Side-chain variation in a nanobody designed against Ribonuclease N

The starting design was a 122-residue nanobody modelled against bacterial Ribonuclease N, with all three CDRs and part of the framework resting on a surface made largely of loops.

Target sequence, possibly one domain of the protein: MGASLSLGLVPDSAQARRSTPQDTELSSPSGLAVAPLSSLPRQAQDVYGRIHQGGPFRYDKDGTVFFNRERALPRQPRGFYREYTVPTPGSRDRGARRIVCGGHELRQPETCFYTEDHYQSFLTIDPRR

Starting nanobody: QVQLVESGGALVQPGGSLRLSCAASGFTVRIVYSRWYRQAPGKEREWVAGIILTINEPSYEDSVEGRFTISRDDARNTVYLQMNSLKPEDTAVYYCTKGSFNPRRYFSKVYWGQGTQVTVSS

Predicted complex (target, then binder):
Amino acid sequence: MGASLSLGLVPDSAQARRSTPQDTELSSPSGLAVAPLSSLPRQAQDVYGRIHQGGPFRYDKDGTVFFNRERALPRQPRGFYREYTVPTPGSRDRGARRIVCGGHELRQPETCFYTEDHYQSFLTIDPRR
Amino acid sequence: QVQLVESGGALVQPGGSLRLSCAASGFTVRIVYSRWYRQAPGKEREWVAGIILTINEPSYEDSVEGRFTISRDDARNTVYLQMNSLKPEDTAVYYCTKGSFNPRRYFSKVYWGQGTQVTVSS
């Protein structure tokens, strides 16, 4: 992975050379940038938890298939991705915030992504942070 | 201060080729992906092709796969769309987009160019 940062300090040794935070965030399997779950709005953190509980969800579209027609996310078989609305405080409509999760079990997604601009751009959610 | 400039659009005969360029300037954060869209008059914008730059993974809409190829020149901050075997149906304004990531605020943003006209006429 040839990051533009070209750190030159990335020796391959048994002592494990760690990447910078920026390199780590850009070397995810999806190739998309990574953000800690804890860095997301509270509403996104809540919806993330509800996804793992199987609901309840507020909106009719929550849990429906996300088709990834513009390939904004890594390519996967139809039905792999599901979308969920993240409420925007003060908004009368669904707003533009979403979580999209992919996997083979709805309550145990393999990966989840967050968007604030209605699927134009995504961040990979890191639930361990 | 961020600018995306598409170029390379032209009038060409069916079966011809064009190479579109999308040059980026003013970015202070990492570009993660780039995409091409097109819009014909009276039609909805459609995705054409994209590349996830961080893992060098291109993808193509079915009707252009095998005819169009994305490539990149990182030294020039430029992505290209090589369009071969052009058909009248490829006539459209072509738009380039690039997605960036800001690690200080953990968010990404999409930038759009102004478009370049491709016309394929018999």
């Amino acid at each position: 992975m040839g990051a533009s940062l070209s750190l030159g300090l990335v020796p391959d040794s048994a002592q494990a050379r760690r990447s910078t935070p920026q390199d780590t965030e850009l070397s995810s399997p999806s190739g998309l940038a990574v953000a800690p779950l804890s860095s997301l709005p509270r509403q996104a953190q809540d919806v993330y938890g509800r996804i793992h509980q199987g609901g309840p969800f507020r909106y009719d579209k929550d849990g429906t298939v996300f088709f990834n027609r513009e390939r904004a996310l890594p390519r996967q078989p139809r039905g792999f991705y599901r979308e969920y609305t993240v409420p925007t405080p003060g908004s009368r409509d669904r707003g533009a915030r979403r979580i999209v999760c992919g996997g083979h079990e709805l309550r145990q997604p393999e990966t989840c992504f967050y968007t604030e601009d209605h699927y134009q751009s995504f961040l990979t959610i890191d639930p361990r942070r | 201060q961020v600018q995306l400039v598409e170029s390379g659009g032209a009038l060409v005969q069916p079966g011809g080729s064009l190479r579109l360029s999308c040059a980026a300037s003013g970015f202070t954060v990492r570009i993660v992906y780039s995409r091409w869209y097109r819009q014909a008059p009276g039609k909805e914008r459609e995705w054409v092709a994209g590349i996830i730059l961080t893992i060098n993974e291109p993808s193509y809409e079915d009707s252009v796969e095998g005819r169009f190829t994305i490539s990149r020149d990182d030294a020039r901050n430029t992505v290209y769309l090589q369009m071969n075997s052009l058909k009248p149906e490829d006539t459209a304004v072509y738009y380039c987009t690039k997605g960036s990531f800001n690690p200080r605020r953990y968010f990404s943003k999409v930038y759009w160019g102004q478009g370049t006209q491709v016309t394929v006429s018999s």

Residues are numbered sequentially along each chain, not by an antibody scheme. CDR1 hydrogen-bonded to the backbone of target Q120, CDR2 lay over target G31, and framework Y37 and W47 met the target loop around E70. CDR3 reached from the target helix carrying E25, across the strand residues A35 and L123, to S121. Each step applied mutations to the reference, the best design up to that point. All structures and changes in binding were computed, and none was checked by experiment.

The first step was Y106→W in CDR3, where the tyrosine lay against target E25, A35, P36 and S39. Predicted affinity was much lower. The variant could not be placed reliably on the target, perhaps because the larger indole did not fit this site.

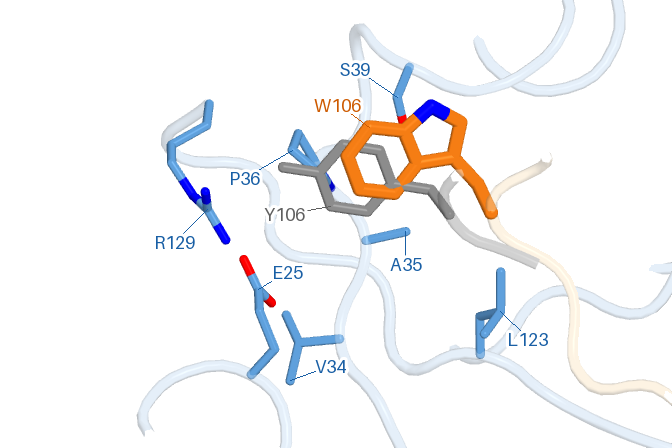
Y106→W laid onto the reference pose near target E25, A35 and P36, with the old side chain gray, the new one orange and target residues blue. These views use one predicted model apiece and draw its polar contacts as dashes; the text counts only contacts that most of the models share.

In CDR1, Y33→Q replaced a tyrosine that hydrogen-bonded to the backbone of target Q120. The mutation was expected to help greatly, and the variant became the reference. Q33 rested on target L32 and bonded to the backbone of target A72, while binder R35 lost its contact with that alanine. A slender, flexible amide probably suited the space between these loops better than a ring.

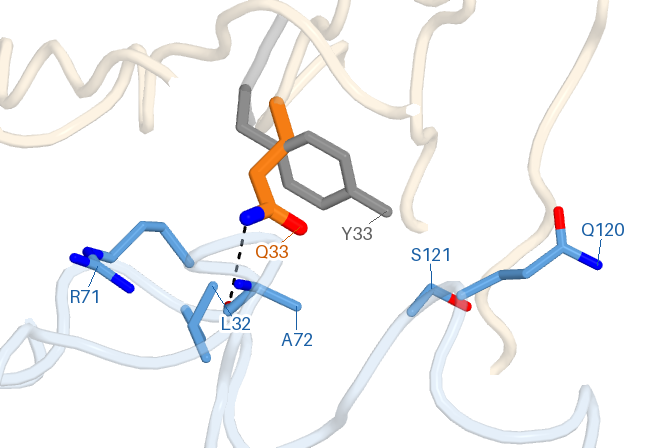
Y33→Q among target L32, A72 and Q120.

Q33→F was then combined with F101→R, changing both that glutamine and a CDR3 ring that touched target E25, A33 and L123. The pair was predicted to be very harmful. No dependable pose emerged, and either the loss of a hydrogen bond or a charge on a largely nonpolar patch could have been responsible.

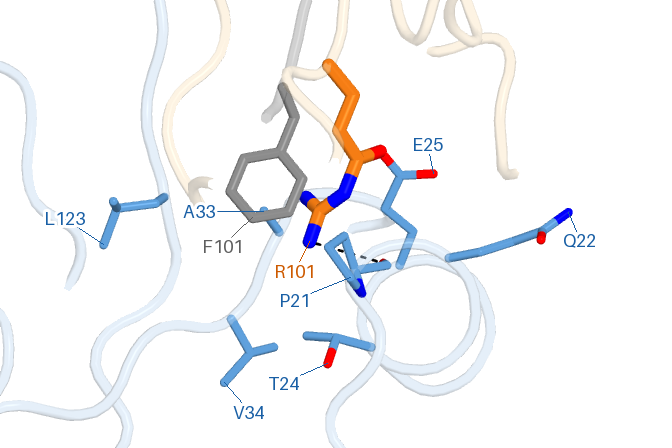
F101→R near target E25, A33 and L123.

V110→Q altered a CDR3 valine seated on target Q120 and S121. Predicted affinity was lower. The glutamine only grazed target Q120, and binder W112 lost its hydrogen bond to that residue, suggesting that the compact valine had held this edge of the interface in place.

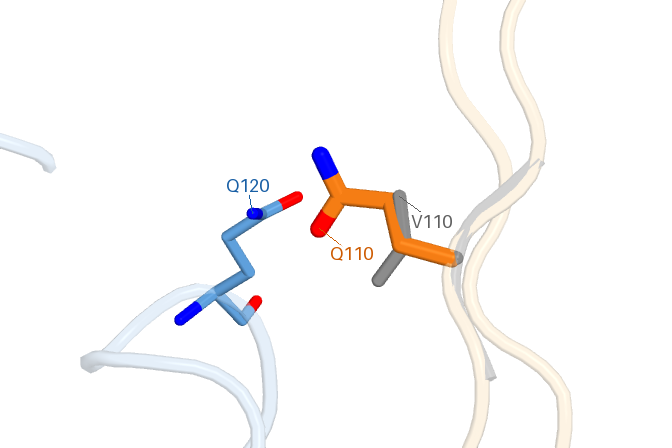
V110→Q beside target Q120, with the reference laid onto the new pose.

Q33→D put an acid in place of the amide that contacted target L32 and A72. This was expected to hurt severely, and the modelled placement was uncertain. Aspartate is shorter and cannot donate a hydrogen bond from its charged side chain, so it may have been a poor partner for the target backbone.

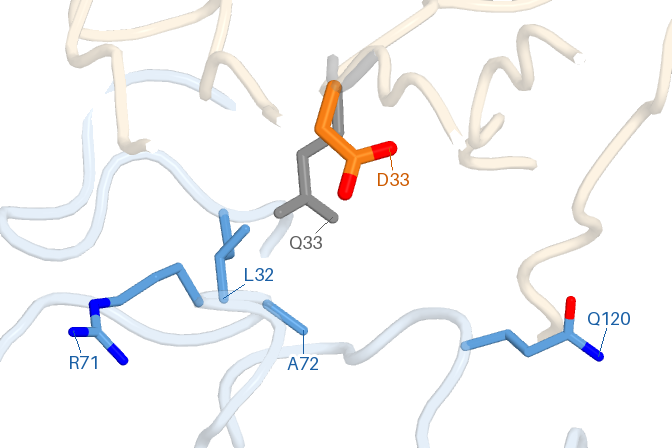
Q33→D laid onto the reference pose near target L32 and A72.

The next step paired I55→D, at a CDR2 residue lying on target S30 and G31, with F101→R, at the ring touching target E25, A33 and L123. Predicted affinity was far lower, with no reliable complex to inspect. Both mutations traded a hydrophobic contact for a charge, and their effects could not be separated.

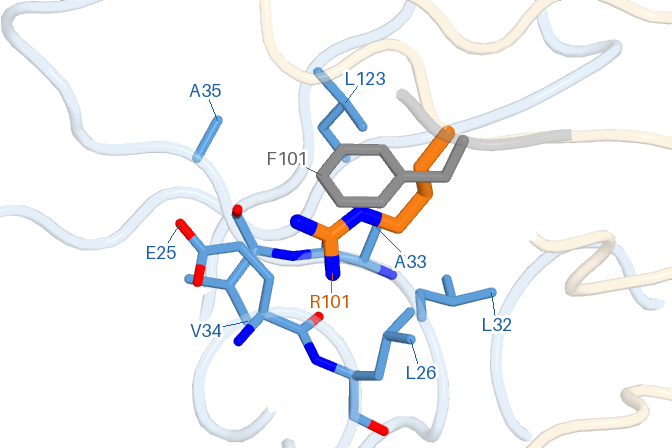
F101→R laid onto the reference pose among target E25, A33 and L123.

F101→I, made alone, offered the same target patch a smaller, branched hydrocarbon. It was predicted to be harmful. Isoleucine kept only the contact with target A33, and the bond from binder W112 to target Q120 disappeared. Hydrophobicity was apparently insufficient without the reach of a ring.

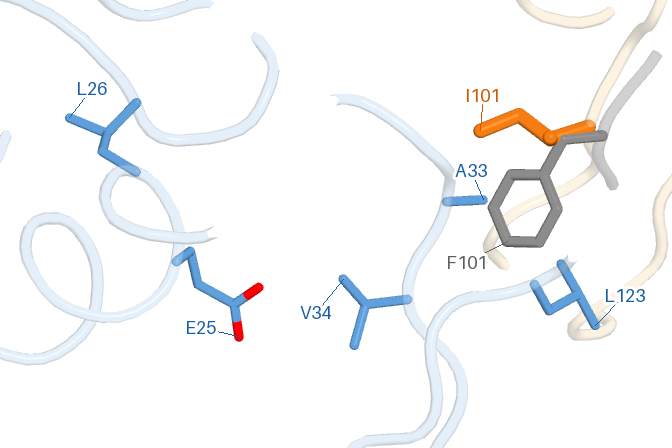
F101→I with target E25, A33 and L123.

S59→R and S108→R enlarged two serines, the first in CDR2 against target R71 and the second in CDR3, hydrogen-bonded to target S121. Together they were expected to hurt greatly. The model settled on no clear arrangement, although repulsion from target R71 and crowding near target S121 were both plausible causes.

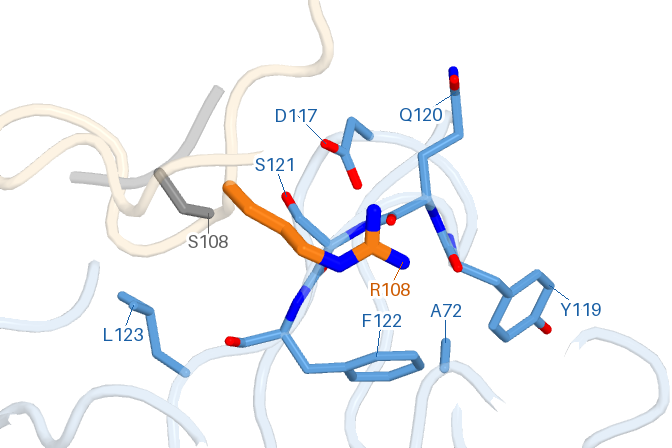
S108→R laid onto the reference pose near target S121, F122 and L123.

Q33→I placed a nonpolar side chain where glutamine touched target L32 and bonded to the backbone of target A72. Predicted affinity was much lower, and the pose was doubtful. As with aspartate, the likely problem was loss of that backbone bond, perhaps compounded here by branching near the main chain.

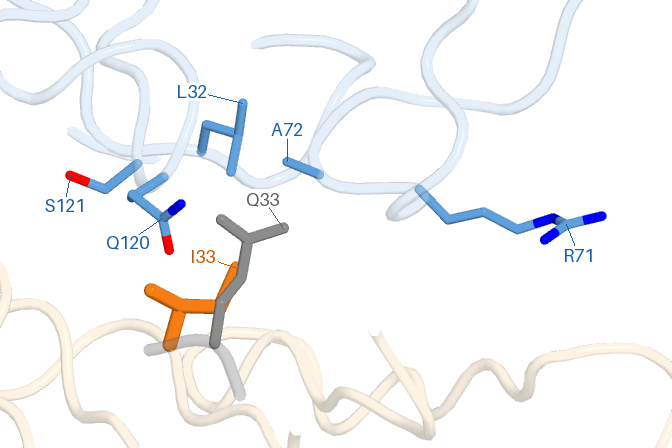
Q33→I near target L32, R71 and A72.

R35→N shortened a CDR1 residue bonded to the backbone of target Q120, while I52→L reshaped a CDR2 contact with target G31. The combination was predicted to be strongly harmful and gave no trustworthy pose. Asparagine may have fallen short of the backbone, but a cost from the leucine could not be excluded.

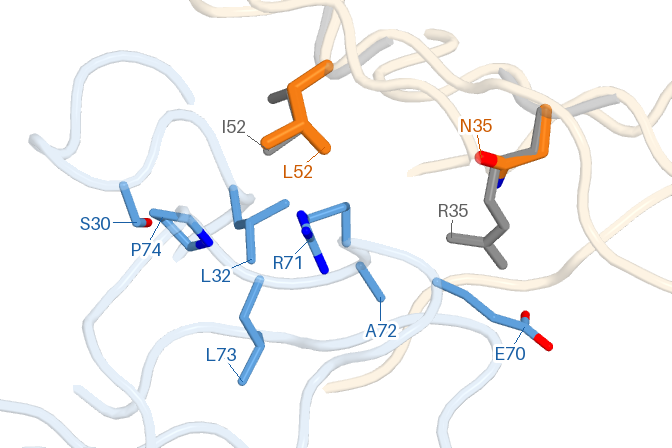
R35→N and I52→L laid onto the reference pose near target L32 and E70 to P74.

Within CDR3, G99→V added a side chain where there had been no steady target contact, and S108→N extended the serine bonded to target S121. Predicted affinity was higher, and both mutations entered the reference. V99 rested on target S121. N108 kept the serine's bond, added one to the backbone of target F122 and packed against target S121 and L123, while binder I52 gained contact with target L32. Together the mutations seemed to fill unused space.

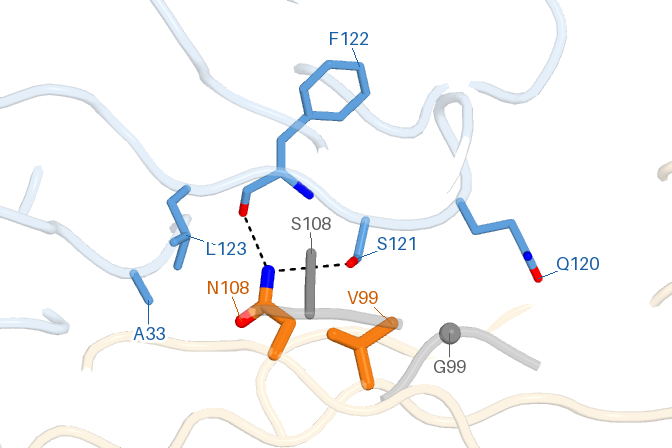
G99→V and S108→N beside target S121, F122 and L123.

T54→G removed a CDR2 side chain that touched target G31 and bonded to its backbone, and F101→Y added a hydroxyl to the ring on target A33 and L123. The pair was predicted to be harmless but no improvement, so the reference stood. Y101 also reached target L26 and bonded to the backbone of target V34. CDR2 loosened around target G31, while binder I52 and I55 gained target L73 and P74, respectively. Gains and losses may have cancelled.

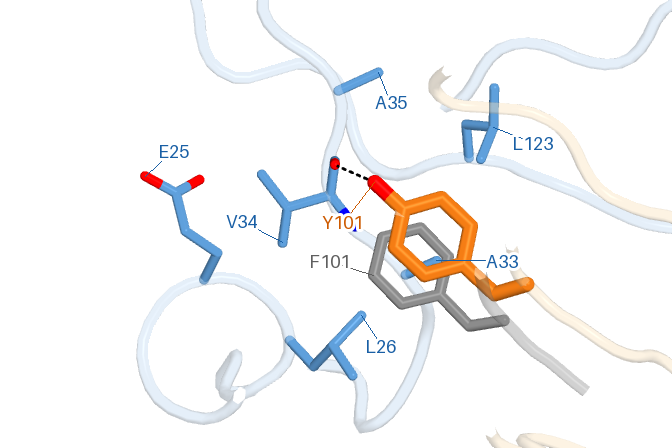
F101→Y among target L26, A33, V34 and L123.

T54→E changed the same threonine on target G31, alongside N108→V at the asparagine bonded to target S121 and F122. Predicted affinity was about the same, and neither was kept. The hydrogen bonds at both positions vanished, but E54 still lay on target G31 and V108 on target S121 and L123. Packing may therefore have mattered more here than polarity.

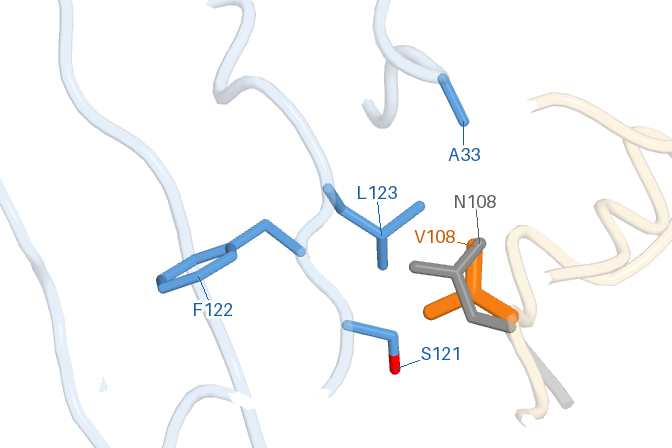
N108→V near target S121, F122 and L123.

N56→S shortened a CDR2 residue with no persistent target contact. It was expected neither to help nor to hurt, and was not retained. Although binder P103 gained a contact with target P21, the serine itself remained unengaged, which probably explained the tolerance.

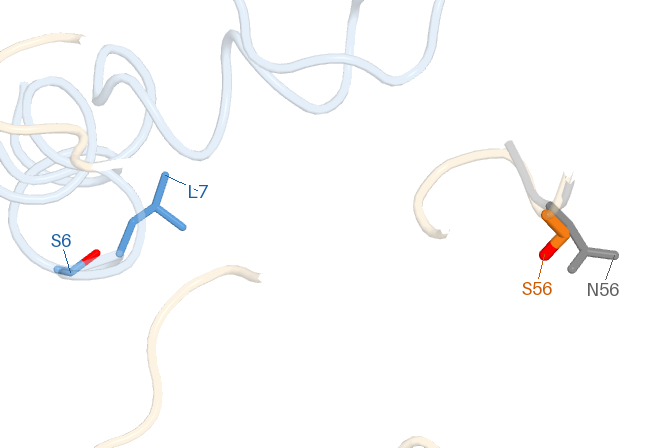
N56→S with target S6 and L7.

T54→G, removing the threonine bonded to target G31, was next combined with F107→K, at a CDR3 ring that only brushed target E116 and L123. This pair was predicted to be helpful and became the reference. K107 formed a salt bridge with target E116, G54 scarcely met target G31, and binder I52 gained target L73. The new charge pair offered a plausible explanation, but neither mutation was tested alone.

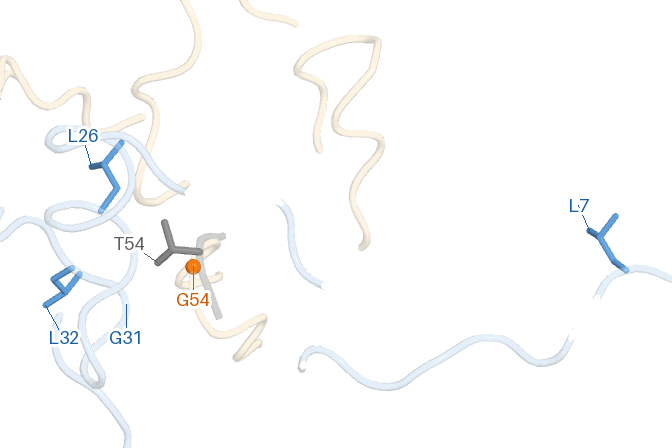
T54→G near target L26, G31 and L32.

S59→G removed the small side chain resting on target R71. Predicted affinity hardly moved, and the serine stayed. Glycine made little contact with that arginine, while binder E57 settled against target R75, possibly in compensation.

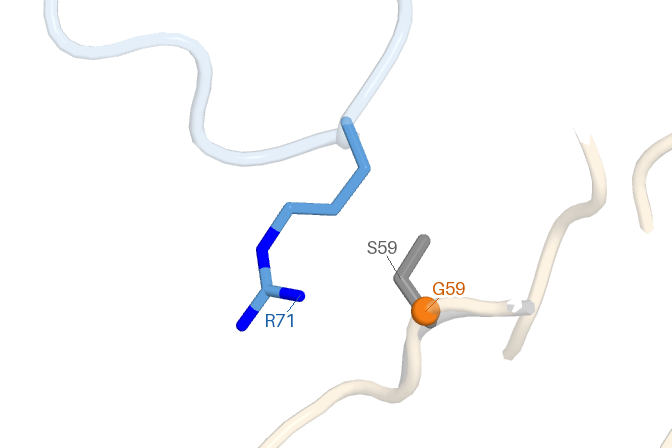
S59→G beside target R71.

G54→E restored a side chain where glycine only skimmed target G31. The mutation was predicted to be neutral and was not adopted. Glutamate packed against target G31, but binder I52 lost target L73 and binder F101 lost target L26, suggesting an even exchange of contacts.

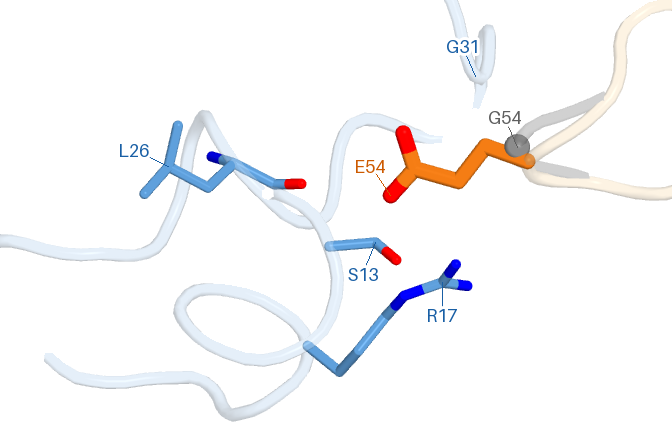
G54→E near target R17, L26 and G31, with the reference laid onto the new pose.

Y106→M substituted a flexible chain for the ring on target E25, A35, P36 and S39. It was predicted to be harmless, without benefit, and the reference was unchanged. Methionine retained target A35 and P36, and binder K107 added packing against target E116. Considered alongside tryptophan, this implied that covering the nonpolar patch without excess bulk mattered more than aromaticity.

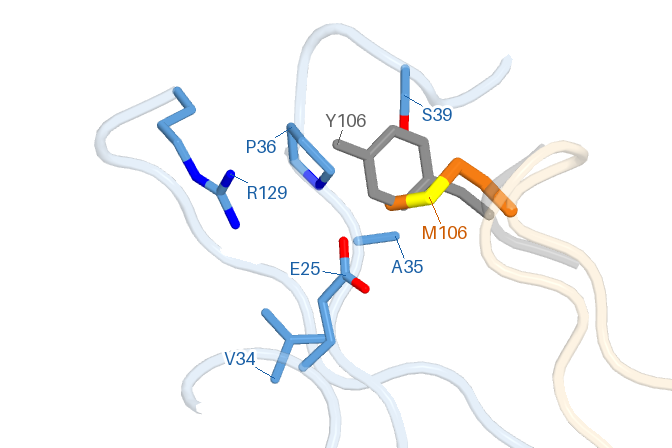
Y106→M near target E25, A35, P36 and S39.

The best design overall carried Y33→Q, T54→G, G99→V, F107→K and S108→N. Its predicted affinity was much higher than that of the start, and its interface was modelled with confidence.

Final nanobody: QVQLVESGGALVQPGGSLRLSCAASGFTVRIVQSRWYRQAPGKEREWVAGIILGINEPSYEDSVEGRFTISRDDARNTVYLQMNSLKPEDTAVYYCTKVSFNPRRYKNKVYWGQGTQVTVSS

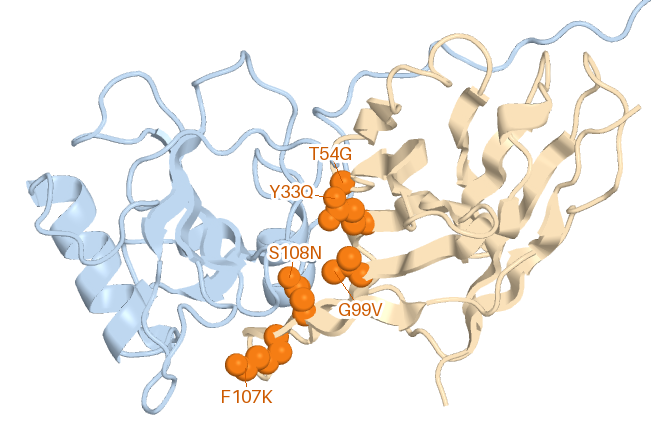
The final complex, with the target pale blue, the binder pale orange and side chains that differ from the start as orange spheres.

Against this target, the predictions most clearly favored glutamine at binder position 33, bonded to the backbone of target A72. In CDR3 they favored an aromatic ring at 101 over target A33 and L123, tyrosine or methionine at 106 over target A35 and P36, and compact valine at 110 beside target Q120. Binder V99 and N108 were favored as a pair around target S121, as were G54 and K107, with the lysine facing target E116. Binder R35, Y37, W47, I52 and I55 supplied further contacts that were not tested individually, while positions 54, 56 and 59 tolerated some variation.

The predictions argued against tyrosine, aspartate or isoleucine at binder position 33, isoleucine at 101, tryptophan at 106 and glutamine at 110. On the weaker evidence of paired mutations, they also discouraged shortening R35 or introducing aspartate at 55 or arginine at 59, 101 or 108.